# Mutating a helical minibinder against TraB

The target is the conjugal transfer protein TraB from Streptomyces.

Target sequence: MSEIEPYKAPAVPAISTGGGALSFMRLLGSMVTLVGQAVALKEMAHLLKKRMEKDADDHDKISDMCAEAEVEPYFTGLITDAGTALREVANASGELSGAADDLATNAKAFGSAHKTEYQGIYEAVQAAKRRGIRQARPGFYRTR

Starting binder sequence: QSLKEDIAIIKKSAANLKKIEAELKADGGSDKTWLGSVENNIEKTEKAASKFEKFKKILDKIAS

Structure prediction before any mutation:
Amino acid sequence: MSEIEPYKAPAVPAISTGGGALSFMRLLGSMVTLVGQAVALKEMAHLLKKRMEKDADDHDKISDMCAEAEVEPYFTGLITDAGTALREVANASGELSGAADDLATNAKAFGSAHKTEYQGIYEAVQAAKRRGIRQARPGFYRTR
Amino acid sequence: QSLKEDIAIIKKSAANLKKIEAELKADGGSDKTWLGSVENNIEKTEKAASKFEKFKKILDKIAS
Repeated sequence: MSEIEPYKAPAVPAISTGGGALSFMRLLGSMVTLVGQAVALKEMAHLLKKRMEKDADDHDKISDMCAEAEVEPYFTGLITDAGTALREVANASGELSGAADDLATNAKAFGSAHKTEYQGIYEAVQAAKRRGIRQARPGFYRTR
Repeated sequence: QSLKEDIAIIKKSAANLKKIEAELKADGGSDKTWLGSVENNIEKTEKAASKFEKFKKILDKIAS
């Protein structure tokens, strides 16, 4: 469970409900899973960015040494292309880290708004119970 | 190596996000602010994987 595969497995954690509340509880479970994946991806992408930048710097030093040693242009060209590709990976990883951060932020905001809506429905049901009115709405009745 | 494993993790993350996006669209119905964030994240994930694969191909040429 500690590896990165939250996408399939956690249909289990809190989403196993029967009946009419299924899509709401699935949505909340999917949001929690999504936030967890986004945070993990943000951290991995940030680490990759740092590693790739360092490797690109080291690669530039090697490229300079090859040029001083008059290594054949074909191989010097390949080495330069590898350095360029390393920096492209680093830049893309940084963009991914930022996108993952935005995703986590927006998912939390959505979850908060959705939870507030759910809370209002719960309060209405509790008020109805105090008056002796039967709970006929299925969503809240089944999730507990 | 480490690079092959990193590429696999990134691609797997993209696949997971696409699956979750499809589920959320089915449950949520229409566009939401954070669905755009999910799609952007998928795009950046696939871009990173593509760049990583390009770099790996160059390394293979150097090693040959």

All structures described here are computed models of the binder with its target, and all binding outcomes are predictions drawn from them, not measurements.

## The middle of the two helices

Round 1 mutates Lys12 to Trp in the binder's first helix. The starting design has no reliable placement on the target, so Lys12 has no assignable partners. Predicted binding is essentially unchanged. The placement stays uncertain with the large aromatic side chain, and the starting sequence remains the working design.

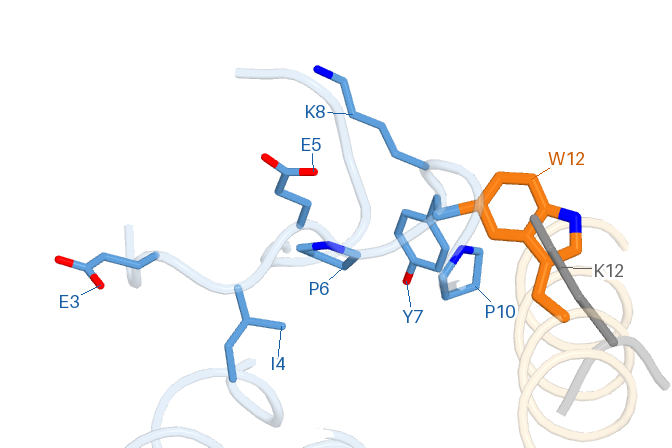
Lys12 to Trp, with the old side chain in gray, the new one in orange and target residues, including Ile4, Pro6 and Tyr7, in blue. Throughout, dashed lines are the polar contacts of just the one model drawn; a bond that most other predictions lack is treated as absent in the text.

Round 2 changes Asn41 to Leu in the binder's second helix, again with no trustworthy contacts for the old residue. The mutation is predicted to improve binding greatly and enters the working design. The binder now takes a defined position, with its Leu41 against the target's Ala38, Leu41, Ala99 and Ala100. This nonpolar patch probably suits leucine because burying it, unlike an amide, sacrifices no hydrogen bonds to water.

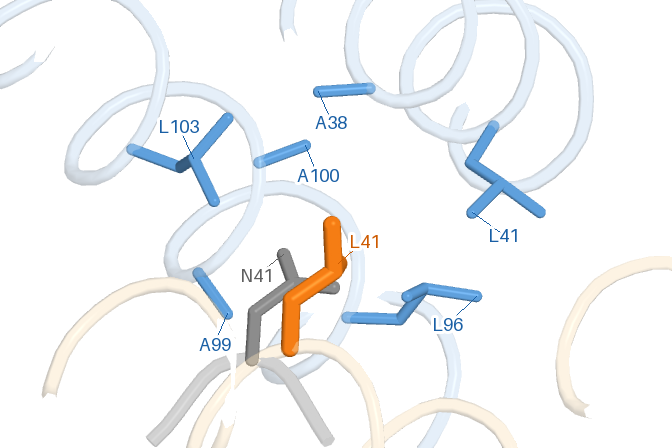
Binder Asn41 to Leu among target Ala38, Leu41, Ala99 and Ala100.

## Along the second helix

In round 3 the mutation is Phe52 to Ala, removing a ring that rests on target Leu48 and Val89. The variant outperforms the working design in silico and replaces it. Ala52 only grazes Val89, and binder Leu17 loses its packing against target Leu41. These losses do not explain the gain, though the ring may be too bulky for the helices to seat comfortably.

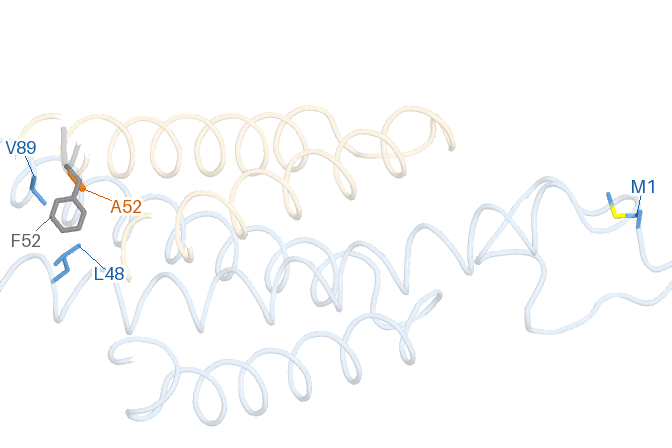
Phe52 to Ala beside target Leu48 and Val89.

Round 4 takes binder Lys44, which lies along target Glu95, Leu96 and Ala99, to Tyr. This is predicted to impair binding, so lysine stays. Tyrosine meets the same residues, which suggests that a flexible, positively charged chain suits the neighborhood of Glu95 better than a neutral ring.

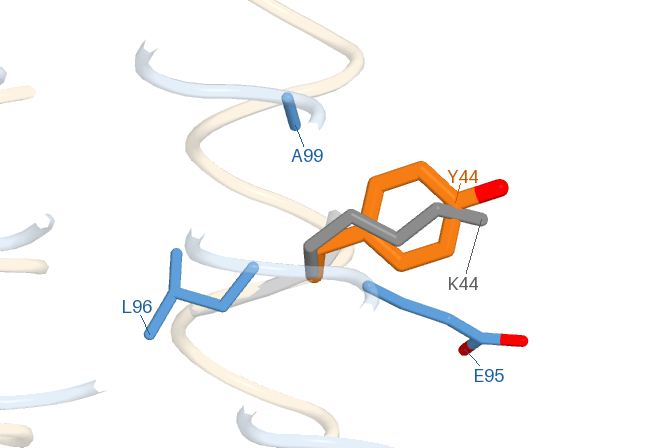
Lys44 to Tyr with target Glu95, Leu96 and Ala99.

Round 5 tests Thr45 to Val, where the threonine makes faint contact with target Leu41 and Leu96. The variant underperforms in silico and is dropped. Valine, similar in shape but lacking the hydroxyl, sits against Leu96. That looks like a reasonable nonpolar match, and the contacts leave the decline unexplained.

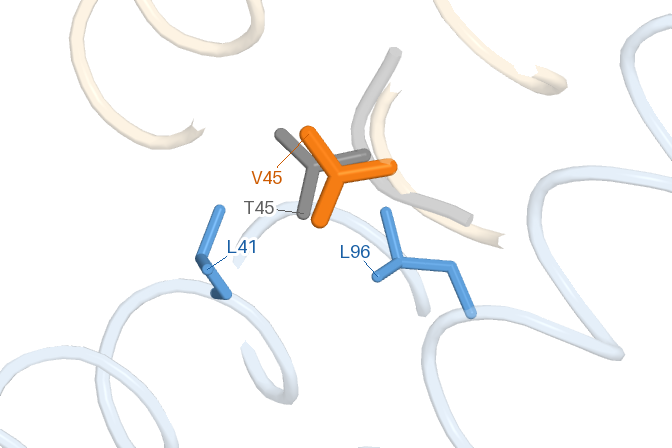
Thr45 to Val near target Leu41 and Leu96.

## The binder's amino terminus

Round 6 mutates Ser2 to Tyr in the binder's opening loop, where serine brushes target Arg51. Binding is predicted to be severely impaired, and serine is kept. With tyrosine the binder can no longer be placed reliably, so no specific contact can be blamed.

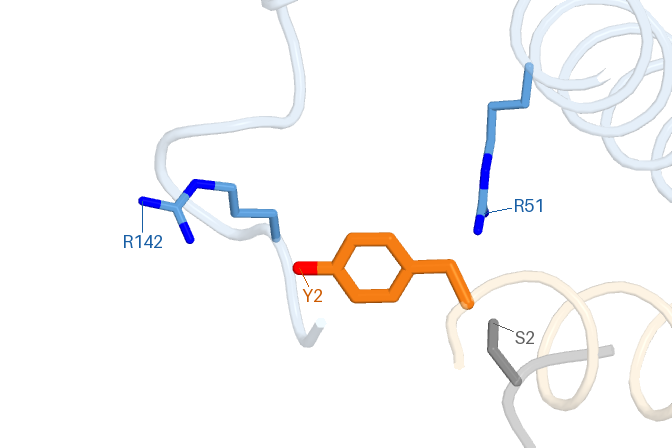
Ser2 to Tyr with target Arg51 and Arg142.

Asp6 to Asn, in round 7, neutralizes a first-helix residue that lightly touches target Leu48. The variant underperforms by a wide margin in silico and is set aside. Asn6 just reaches target Met44, while the distant salt bridge from binder Asp27 to target Arg26 disappears. Since Asp and Asn are nearly the same size, the charge probably matters, perhaps through attraction to the nearby target Arg51.

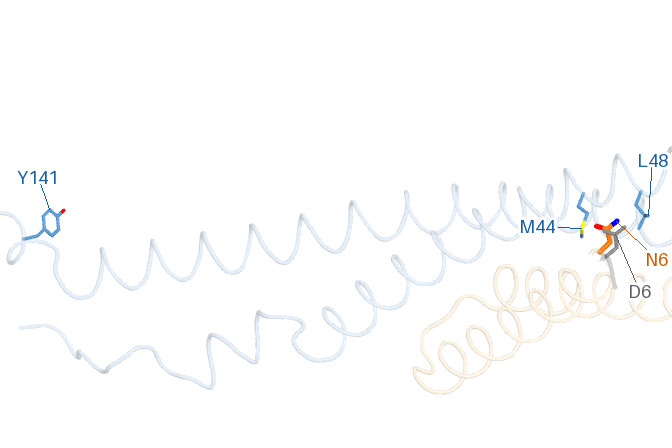
Asp6 to Asn near target Met44 and Leu48.

Round 8 changes Ser2 to Asp, at the same marginal contact with target Arg51. The mutation is predicted to impair binding and is not adopted. Despite its complementary charge, aspartate forms no lasting contact with the arginine or any other target residue. Both replacements fare worse than serine, hinting that this loop prefers a small, neutral side chain.

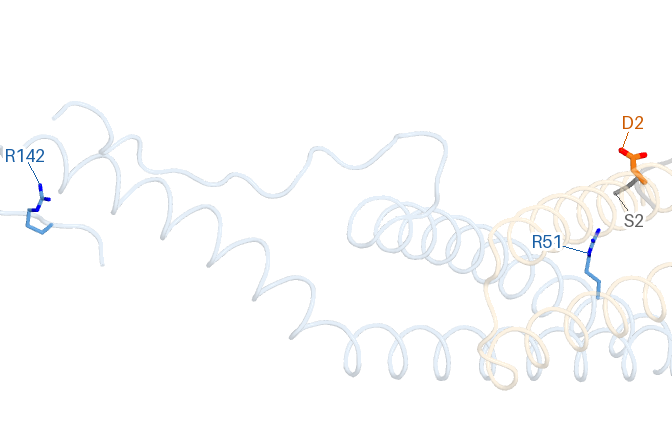
Ser2 to Asp with target Arg51 and Arg142.

## The flanks of the interface

Round 9 swaps Lys47 to Arg on the binder's second helix, where lysine forms a salt bridge with target Glu95. The two designs perform about equally in silico, and the working design stands. Arginine keeps the bridge, and binder Leu41 picks up target Leu103. Either positive side chain seems to serve.

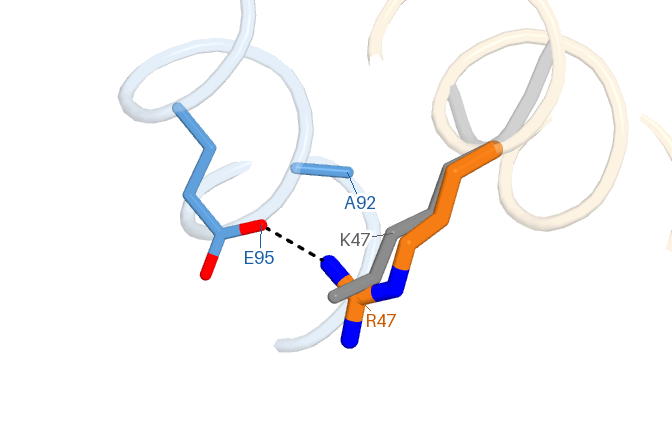
Lys47 to Arg beside target Ala92 and Glu95.

Farther along that helix, round 10 mutates Ile58 to Glu. The isoleucine leans on target Asp81 and Ala82. Predicted binding is impaired, so Ile58 remains. Glutamate reaches the same pair but brings its negative charge close to Asp81, and binder Trp34 loses contact with target Asn106. Repulsion between the carboxylates is a likely cause.

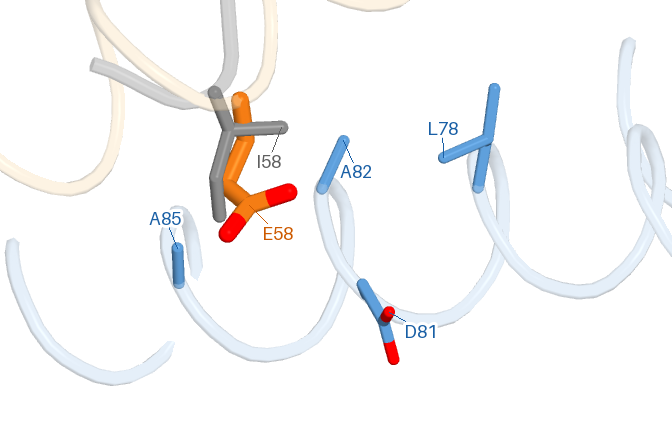
Ile58 to Glu with target Leu78, Asp81, Ala82 and Ala85.

Round 11 makes the first-helix mutation Leu17 to Ile, at a residue only loosely in touch with target Leu34, Gln37 and Leu41. It has no clear effect on predicted binding and is not carried forward. Isoleucine settles against Leu34 alone, apparently an even trade for the weaker, more scattered contacts.

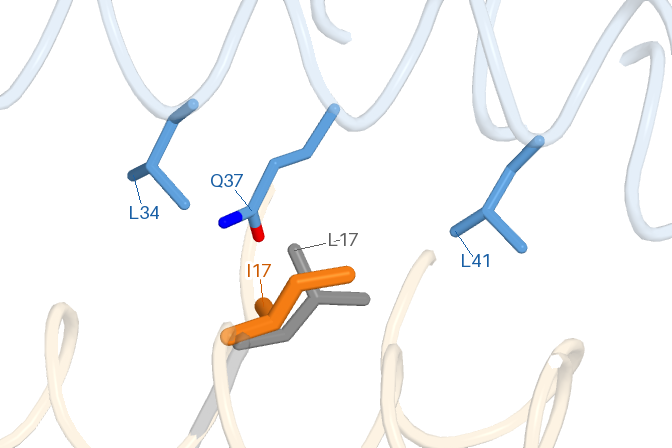
Leu17 to Ile near target Leu34, Gln37 and Leu41.

Round 12 changes Lys47 to Trp, replacing the binder's salt-bridge partner for target Glu95. This variant underperforms in silico, and lysine is retained. The indole lies against target Ala92 and Glu95, but the charge pair is gone. Given that arginine is tolerated, positive charge appears more useful here than added bulk.

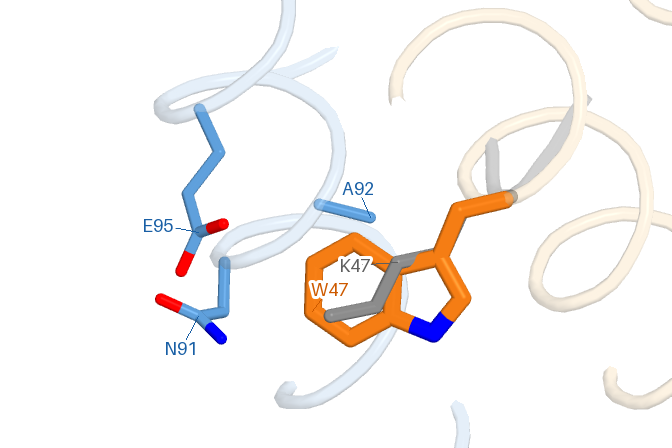
Lys47 to Trp with target Asn91, Ala92 and Glu95.

## The nonpolar center

Round 13 mutates Ile10 to Leu in the first helix, where isoleucine contacts target Met44. The change is predicted to improve binding and joins Leu41 and Ala52 in the working design. Leu10 still meets Met44. Elsewhere, binder Asp6 gains Met44 and binder Leu41 gains target Leu103, while binder Val38 lets go of target Leu34. Leucine's different branching and greater helix propensity may allow a small, favorable reseating.

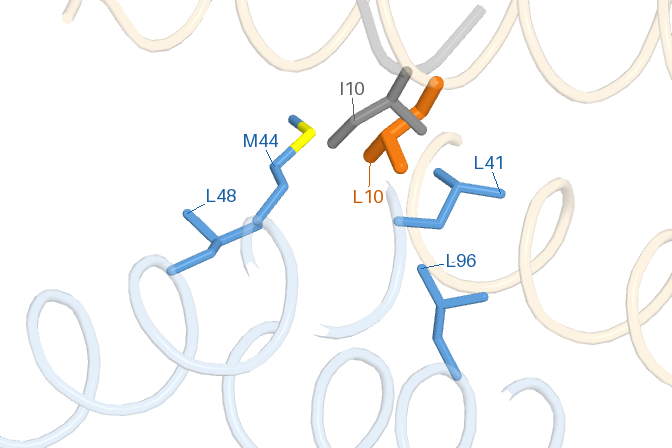
Ile10 to Leu among target Leu41, Met44, Leu48 and Leu96.

Round 14 returns binder Leu41 to Asn. The leucine now nestles among target Ala38, Leu41, Ala99, Ala100 and Leu103. The reversion underperforms in silico and is discarded. Asparagine hydrogen bonds to the Ala99 backbone and stays against Ala99, Ala100 and Leu103, but loses target Ala38 and Leu41. Binder Trp34 and Val38 gain target Phe110 and Leu34, respectively, and binder Lys44 pairs with target Glu95. These additions apparently cannot replace a nonpolar side chain spanning the whole patch.

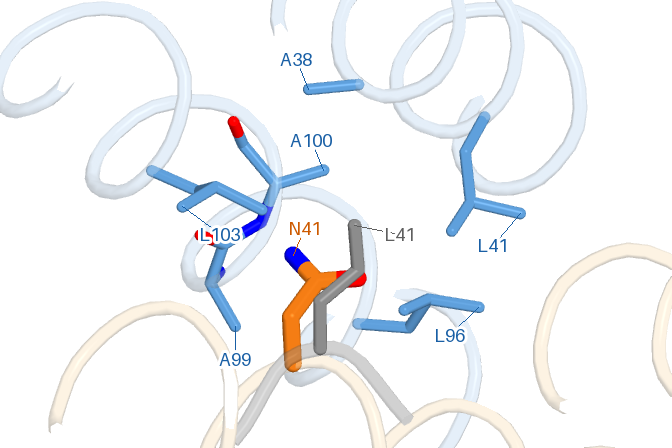
Binder Leu41 to Asn with target Ala38, Leu41, Ala99, Ala100 and Leu103.

Ala48 to Val follows in round 15, enlarging a second-helix residue that sits on target Ala92. Predicted binding holds about level, and alanine stays. Valine reaches target Leu96 as well, and binder Lys47 gains contact with Ala92. There seems to be room for the extra methyl groups but little benefit from them.

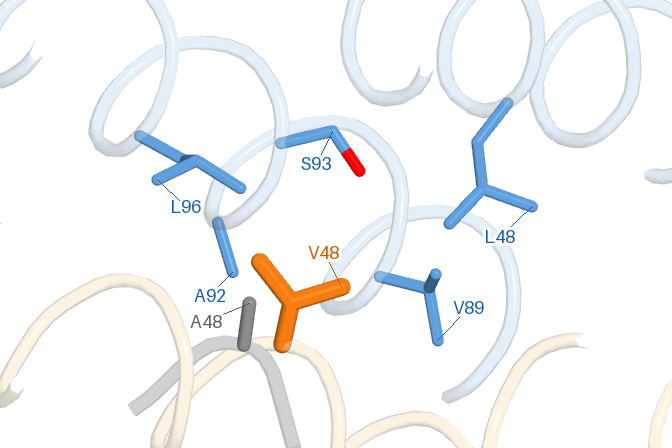
Ala48 to Val near target Val89, Ala92 and Leu96.

Round 16 changes binder Leu41 to Lys within the patch formed by target Ala38, Leu41, Ala99, Ala100 and Leu103. The mutation is predicted to impair binding sharply, so leucine is kept. The model no longer settles on a dependable arrangement of the complex. Burying a charge here is probably even more costly than burying asparagine's neutral amide.

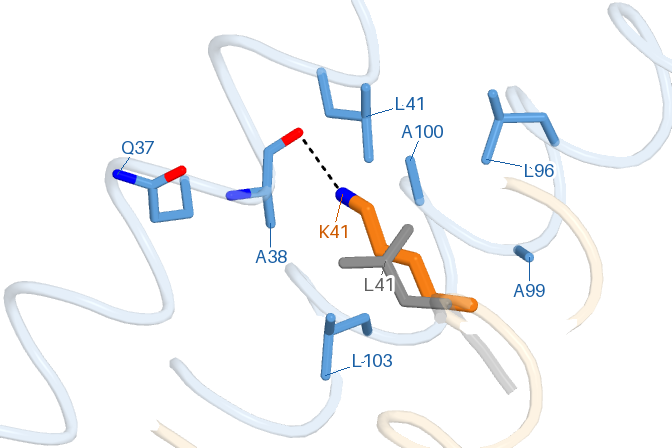
Binder Leu41 to Lys with target Ala38, Leu41, Ala99, Ala100 and Leu103.

## Toward the helix ends

Round 17 mutates Ile62 to Arg near the binder's carboxyl terminus, where isoleucine rests on target Leu78. The result is roughly a tie in silico, leaving the working design as it is. Arginine skims target His59 and Ala82, while binder Ile58 and Lys61 lose target Asp81 and Leu78, respectively. Packing at this tip may contribute relatively little.

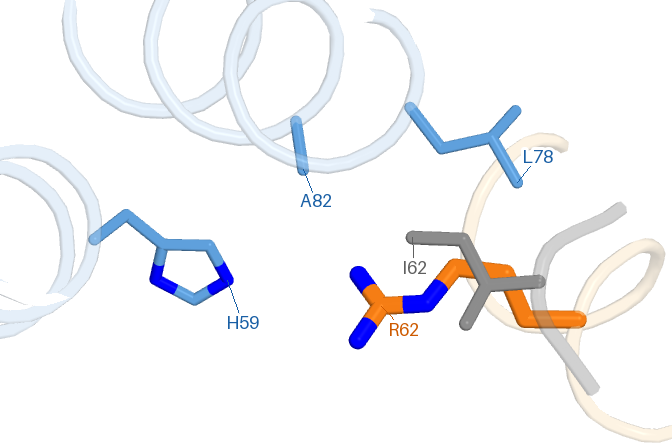
Ile62 to Arg near target His59, Leu78 and Ala82.

Round 18 tests Asp27 to Met at the end of the first helix, where aspartate has no consistent target partner in the current working design. Predicted binding hardly moves, and Asp27 is retained. Methionine lies against target Arg26 and Leu27. Binder Val38 regains target Leu34, but binder Leu41 loses target Leu103, so gains and losses may cancel.

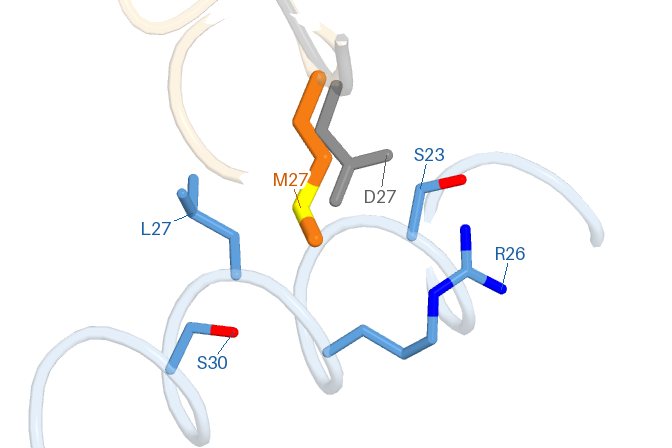
Asp27 to Met with target Ser23, Arg26, Leu27 and Ser30.

Round 19 changes Phe55 to Ala on the second helix, where the ring covers target Ala82, Ala85 and Leu86. The variant outperforms in silico and becomes the working design. Ala55 keeps only Ala85, but contacts appear far away: binder Leu3 with target Met52, binder Asp6 with target Leu48, and binder Asp31 with target Phe110. Removing the ring plausibly lets the binder lie closer along its length.

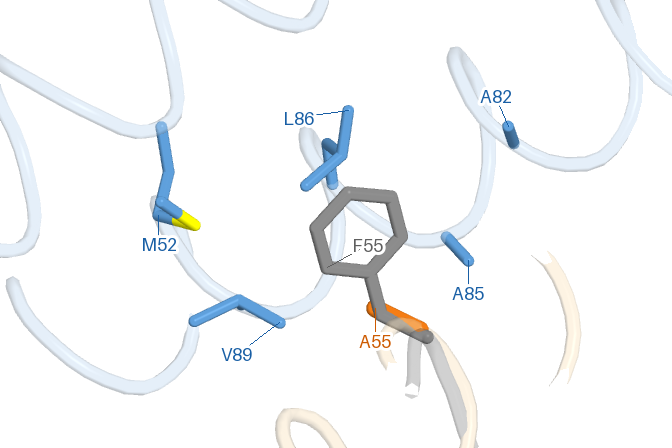
Phe55 to Ala among target Met52, Ala82, Ala85 and Leu86.

## The whole interface

The best design overall carries Ile10 to Leu, Asn41 to Leu, Phe52 to Ala and Phe55 to Ala. It far outperforms the starting sequence in silico, and its interface is modeled with confidence.

Final binder sequence: QSLKEDIAILKKSAANLKKIEAELKADGGSDKTWLGSVENLIEKTEKAASKAEKAKKILDKIAS

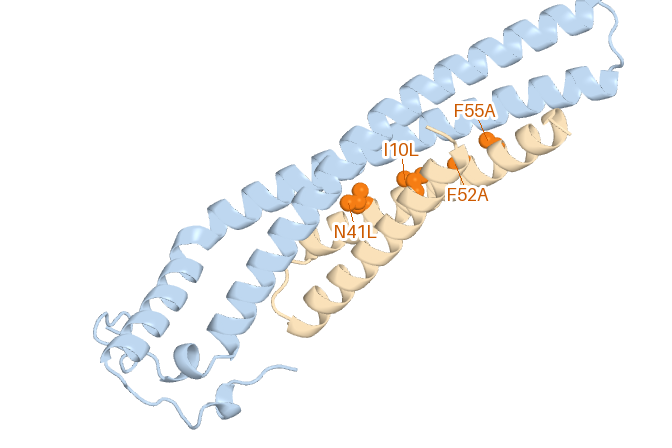
The final complex, with the target in pale blue, the binder in pale orange and the side chains that differ from the start as orange spheres.

The predictions favor a binder that lays two helices along TraB's largely nonpolar helical face. The clearest preference is at binder position 41, where leucine spans target Ala38, Leu41, Ala99, Ala100 and Leu103. At binder position 10, leucine is favored over isoleucine against target Met44. Binder Ile20, Trp34 and Val38 extend the modeled packing around target Leu34 and Leu103, although no round tests them.

At binder positions 52 and 55, facing target Val89 and Ala85, the predictions favor alanine over phenylalanine, even though the rings touch more of the target. Positions 17, 27, 48 and 62 each tolerate the one alternative tried, without a clear gain.

Around this core, the models favor matched charges. Binder Asp6 forms a salt bridge with target Arg51 in the final complex, and binder Lys44 and Lys47 pair with target Glu95, with arginine also acceptable at 47. The untested binder Lys51 and Lys54 pair with target Glu88.

The predictions argue against a polar or charged residue at binder position 41, aromatic replacements for the lysines at 44 and 47, neutralizing Asp6, and an acid at 58 beside target Asp81. They also favor leaving binder Ser2 and Thr45 alone, for reasons the contacts do not make clear.